# Refining a minibinder against an alpha/beta hydrolase

The target is an alpha/beta hydrolase from Bacilli, possibly a single domain of the protein.

Target sequence: MSIRELSLSFHHQEIKIKLPKNYFKTNGKSYPLVIVQDGDYLFKDVKKDVIFVGIVPNNRKKDYTPRKSVVGDIEYGSQADAYITWVADTVIPYLRKCFRISQDRKDIGIAGASFGGLVSLYALFKHADTFGHYILISPSVWYPDFVKFMKSQPIINSTHHIYWYVG

Starting 77-residue minibinder: MSRIVALHQGKEYPADLIQDPATGEYSIKYDEFDFDINRPVVVAFRLDGKPRVAIETYNPATDRWDVPHLMKATEDD

Predicted structure:
Amino acid sequence: MSIRELSLSFHHQEIKIKLPKNYFKTNGKSYPLVIVQDGDYLFKDVKKDVIFVGIVPNNRKKDYTPRKSVVGDIEYGSQADAYITWVADTVIPYLRKCFRISQDRKDIGIAGASFGGLVSLYALFKHADTFGHYILISPSVWYPDFVKFMKSQPIINSTHHIYWYVG
Amino acid sequence: MSRIVALHQGKEYPADLIQDPATGEYSIKYDEFDFDINRPVVVAFRLDGKPRVAIETYNPATDRWDVPHLMKATEDD
Repeated sequence: MSIRELSLSFHHQEIKIKLPKNYFKTNGKSYPLVIVQDGDYLFKDVKKDVIFVGIVPNNRKKDYTPRKSVVGDIEYGSQADAYITWVADTVIPYLRKCFRISQDRKDIGIAGASFGGLVSLYALFKHADTFGHYILISPSVWYPDFVKFMKSQPIINSTHHIYWYVG
Repeated sequence: MSRIVALHQGKEYPADLIQDPATGEYSIKYDEFDFDINRPVVVAFRLDGKPRVAIETYNPATDRWDVPHLMKATEDD
């Protein structure tokens, strides 16, 4: 039996999990983990030896942005700190208890597109001790004061791999 | 009561899936098991031909396993 995808509710948020093809057939093997914003659509058809975990946002405009702002008459903010801390300190530890996931920070990735890319990049500055890979698809770095925020941050002395795609 | 075969870390565990008629809650009674009680146990099985995943957690305060979290699953082809 090769389980492709499963779904659970955790703290009132839908989480979609894609396990490697042979996950239930293997013993003792640990896998890299990638946390993905906006559910499963970025990895639905990806076949890699990686555990993918998609988080479906309850309020994307608030969850993925670090400060309150109005852009084009649309209100944004300001739940990004709470969201990414919950991912780092609650979701990832829970997943590590349940599944065979590497204990090495360098095997833990975070990914997203647009505002999901913004909050994934934000995790570099807020939770650098949790993640080692960042997959950013057209991240919304134009968001008010975000570049100023990045410039004000202390130097990060650990190794991080940033994959920045533009479309 | 349904008879299942739970798959965990490359090993098969014959078991019964039991639903409490009063609460609707599920439990899995394994014929034999060697699970680490210090970690949740994640198993895969079929119920009525459909794939399922269960997460089982031992509760030391009650000296028993909690009600498992059953999840729907899709199979890889």

The site spans the target's N-terminal loop and strand (M1 to S9), a helical turn and loop around F24, and a helix and loop from Y94 to R100. Nothing here is measured: all structures and binding effects are computed. Every mutation is made in the binder, starting from the best design so far.

## Round 1: L7F and E75R

L7, in the binder's first strand, grazes target M1 and F24, while loop residue E75 rests against M1. The predicted verdict on L7F with E75R is greatly reduced binding. The variant has no reliable placement on the target, and this round cannot separate the added bulk from the charge reversal.

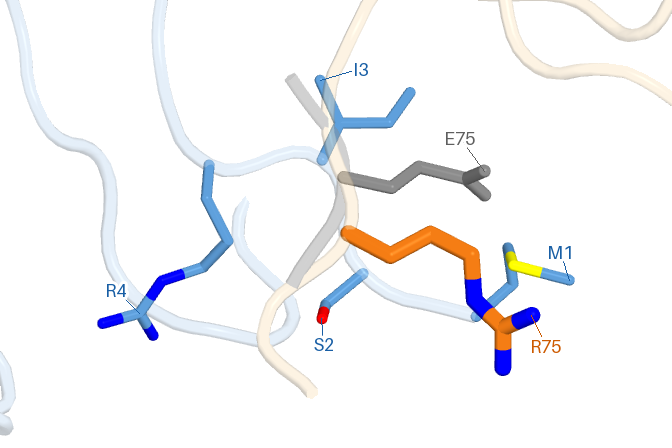
E75R beside target M1, S2, I3 and R4, with the old side chain gray, the new one orange and target residues blue. These views use one predicted model apiece and draw its polar contacts as dashes; the discussion ignores those that don't recur across predictions.

## Round 2: V53L

V53, in strand 5, nestles against target I3, L6 and F24. V53L is predicted to weaken affinity sharply, leaving the binding mode uncertain. Leucine is also hydrophobic, so the likely problem is shape: it reaches farther than valine and branches later.

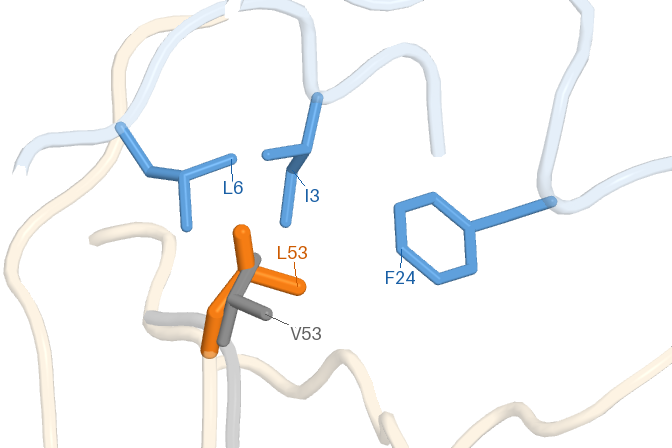
V53L with target I3, L6 and F24.

## Round 3: G10P and V53I

Loop residue G10 makes a backbone hydrogen bond with target F24, which V53 also contacts. The G10P/V53I variant is expected to bind far less tightly than the best design so far. No dependable complex emerges. Proline restricts the backbone and lacks an amide hydrogen, while isoleucine adds a carbon to the hydrophobic cluster; either could be responsible.

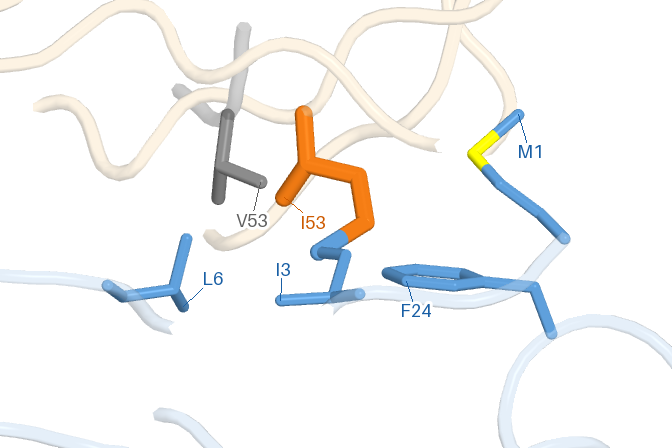
V53I with target M1, I3, L6 and F24.

## Round 4: E75R

This time E75, which lies against target M1, changes alone. Set beside the best design so far, the E75R variant is predicted to bind more weakly. Arginine only brushes target S2, I3 and R4, and binder D76 loses its backbone hydrogen bond with S2. A positive charge near target R4 may unsettle this loop. The drop is smaller than in round 1, suggesting that L7F added to that loss.

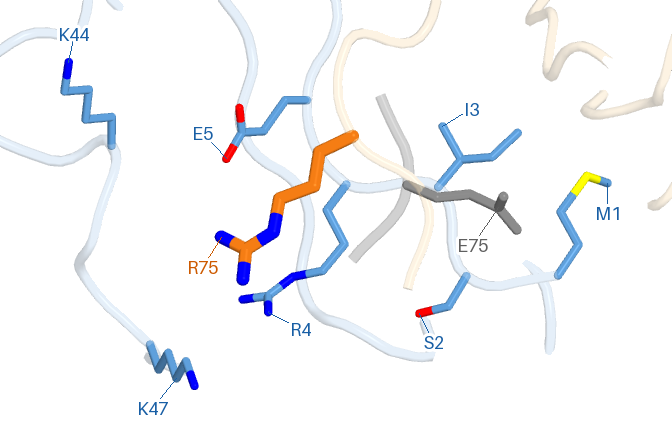
E75R with target M1 to E5, K44 and K47.

## Round 5: I55F and K72R

I55, in strand 5, contacts target C98, and K72, in strand 6, skims target E5, L6 and S7. With I55F and K72R on the binder, predicted binding goes down. The variant's position is uncertain. An aromatic ring may crowd C98, but the contribution of K72R is unknown.

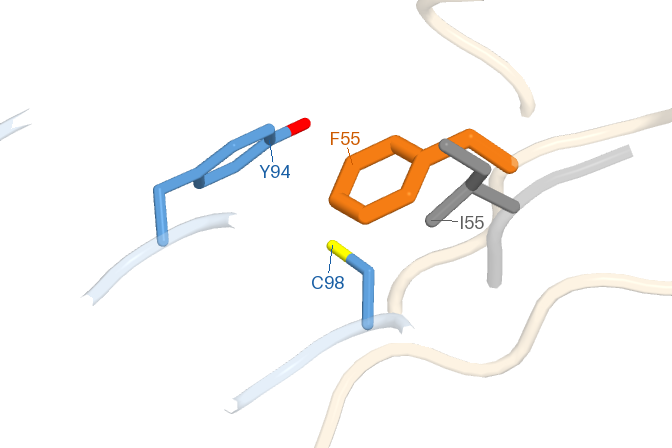
I55F with target Y94 and C98.

## Round 6: V53Q and T74N

V53 faces target I3, L6 and F24, while loop residue T74 hydrogen-bonds with the backbone of target R4 and E5. In the prediction, V53Q/T74N performs far worse than the best design so far and finds no clear docking position. Glutamine may be too long and polar for the cluster, and asparagine could disturb the backbone pairing.

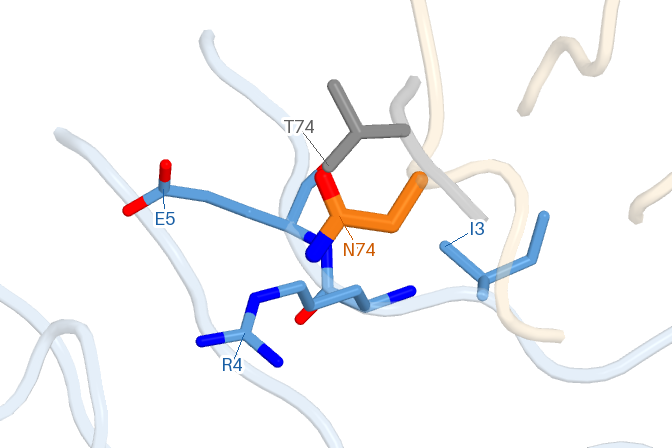
T74N, laid onto the earlier design's pose, with target I3, R4 and E5.

## Round 7: V42W

V42, in strand 4, sits against target F24, C98 and F99. The computed verdict on V42W is a large loss of binding. The complex cannot be placed reliably, probably because tryptophan's double ring overfills a space that valine fits.

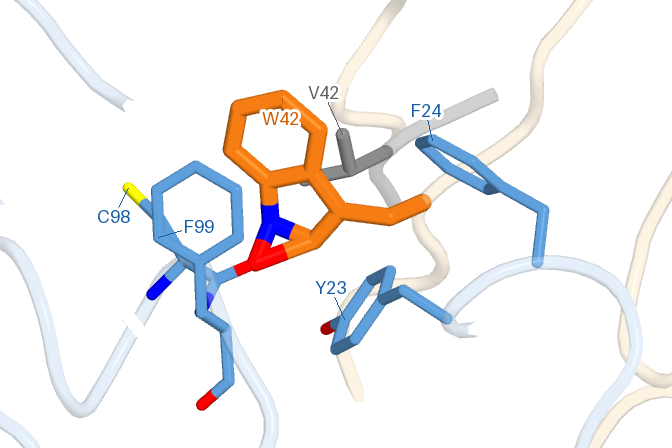
V42W with target Y23, F24, C98 and F99.

## Round 8: P40Q and F45L

Loop residue P40 leans on target K97 and C98, and F45, in strand 4, has only a glancing contact with target M1. P40Q with F45L is predicted to weaken affinity greatly, with no trustworthy binding mode. Losing proline may loosen the loop, while shrinking F45 could disturb the binder's own fold.

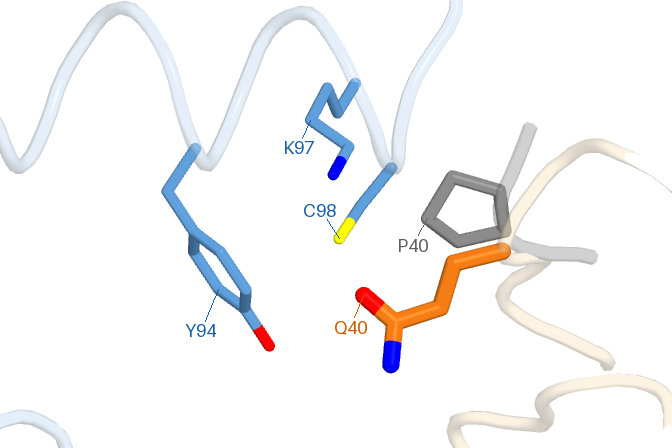
P40Q, laid onto the earlier design's pose, with target Y94, K97 and C98.

## Round 9: V53R

V53, beside target I3, L6 and F24, now becomes arginine. This variant is expected to bind much less tightly than the best design so far. Its placement is doubtful, and burying a charge among hydrophobic residues is probably costly. Every replacement tried here is larger than valine, so limited room could explain them all.

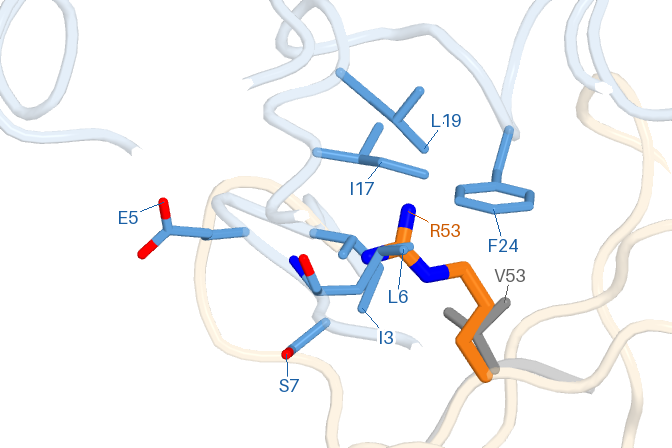
V53R, laid onto the earlier design's pose, with nearby target residues including I3, L6 and F24.

## Round 10: G10L and P40E

G10 pairs with the backbone of target F24, and P40 touches target K97 and C98. Compared with the best design so far, G10L/P40E is predicted to bind far more weakly. Again there is no convincing complex. Glycine's flexibility and proline's rigidity may each shape a contact loop, though neither position has been changed alone.

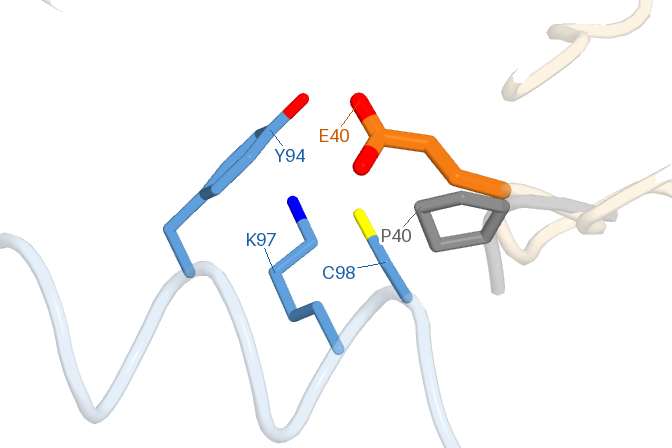
P40E, laid onto the earlier design's pose, with target Y94, K97 and C98.

## Round 11: Q9E

Loop residue Q9 lies against target N27 and R100. With Q9E on the binder, predicted binding rises sharply, and this becomes the best design so far.

E9 keeps both contacts and adds a salt bridge with R100 and a backbone hydrogen bond with target F24. Elsewhere, binder P40 gains target F99, while binder E75 leaves target M1. Glutamate is nearly the same shape as glutamine, so it likely adds attraction to R100 without demanding more room.

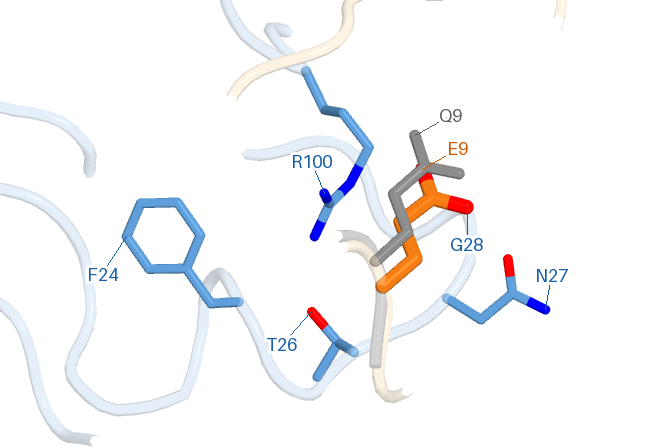
Q9E with target F24, T26, N27, G28 and R100.

## Round 12: R39D and D76E

Both positions lie in loops. R39 grazes target N27 and G28, while D76 has a backbone hydrogen bond with target S2 and, in the current model, a salt bridge with R4. R39D/D76E is predicted to perform better than the best design so far, and both mutations are carried forward.

D39 makes no lasting target contact. E76 keeps the aspartate's interactions, touches target K21 and adds a salt bridge with K47. Binder H69 and M71 also gain target L8 and S7, respectively, though P40 loses F99. Glutamate's longer reach into a basic patch is a plausible cause, but it is not tested alone.

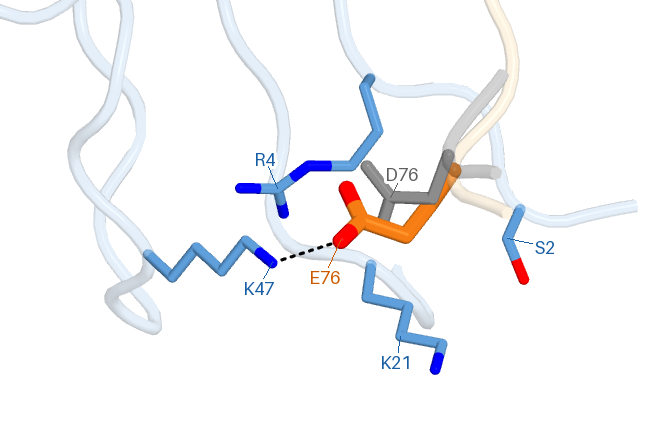
D76E with target S2, R4, K21 and K47.

## Round 13: V43D

V43, in strand 4, makes only faint contact with target F24. The predicted verdict on V43D is strongly reduced binding, with no well-defined complex. So slight a contact does not explain the loss. Aspartate suits strands poorly and may destabilize the one carrying binder V42 and A44.

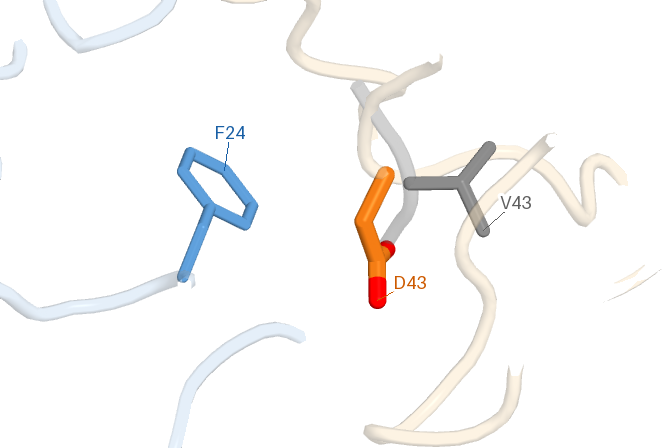
V43D with target F24.

## Round 14: L7V and M71Q

L7 now rests on target F24, and M71, in strand 6, lies along target L6, S7 and L8. L7V with M71Q is predicted to lower affinity substantially.

Both new residues keep these partners, and Q71 even adds a hydrogen bond to the S7 backbone. However, binder E9 loses its backbone bond with F24, and binder T74 loses a bond to the backbone of target E5. A smaller side chain at 7, or a polar one between the target's leucines, may shift the fit.

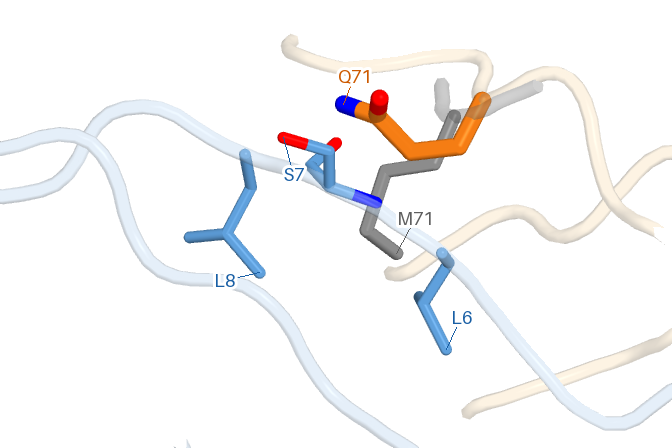
M71Q with target L6, S7 and L8.

## Round 15: D39R and P68E

Neither loop residue D39 nor P68, in strand 6, holds a consistent target contact. The D39R/P68E variant is expected to bind more tightly than the best design so far, and it takes over that role.

The restored R39 now hydrogen-bonds to the backbone of target R96 and K97, plausibly engaging carbonyls at the helix end. Binder I55 gains target F99, and binder T74 settles against target E5. E68 stays clear of the target but could act through the binder's shape, so neither mutation gets sole credit.

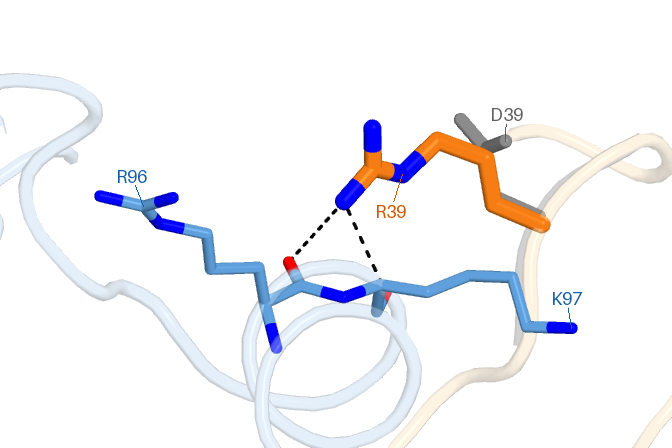
D39R with target R96 and K97.

## Round 16: L7K and A44L

L7 contacts target F24, and A44, in strand 4, meets target I3 and F24. Relative to the best design so far, L7K/A44L is predicted to bind more weakly.

K7 only skims F24, while L44 keeps alanine's partners. Binder T74 loses a hydrogen bond to the target E5 backbone, and binder E76 leaves target K21. Lysine may cover the aromatic ring poorly, or the larger leucine may nudge the chains apart.

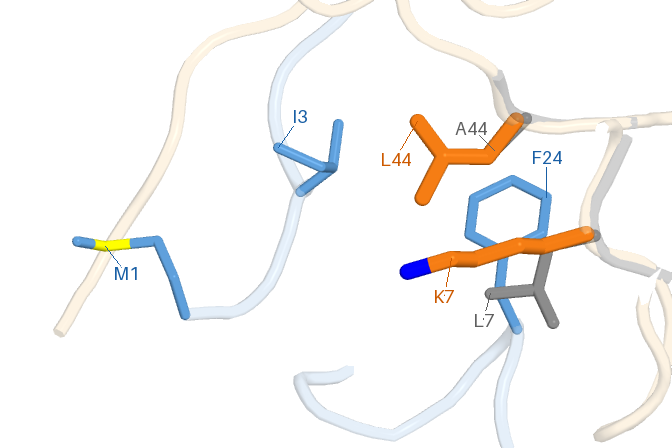
A44L and L7K with target M1, I3 and F24.

## What this target wants

The best design overall comes from round 15. It carries Q9E, P68E and D76E, with R39 restored, and has a confidently modelled interface and far better predicted binding than the start.

Final sequence: MSRIVALHEGKEYPADLIQDPATGEYSIKYDEFDFDINRPVVVAFRLDGKPRVAIETYNPATDRWDVEHLMKATEED

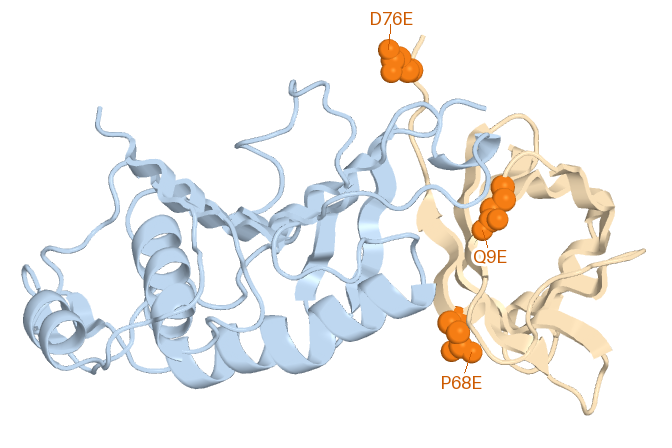
The final complex, with the target pale blue, the binder pale orange and side chains that differ from the start as orange spheres.

The predictions favor a compact hydrophobic center, with binder V42, A44 and V53 against target I3, L6, F24, C98 and F99. Binder L7, I55 and M71 extend that nonpolar surface, and P40 meets target K97 and C98. Backbone hydrogen bonds hold the edges, joining binder E9 and G10 to target F24, and binder T74 and E76 to the target's N-terminal segment.

At the rim, the predictions favor glutamate at binder position 9, beside target R100, and at 76, beside target R4. Of their salt bridges, only the one with R4 persists in the final model. Arginine at 39 suits the helix end at target R96 and K97.

They argue against larger side chains at 42 and 53, aspartate at 43 and arginine at 75. Keeping L7, G10, P40, A44, I55, M71 and T74 also looks prudent, although that evidence comes only from paired mutations.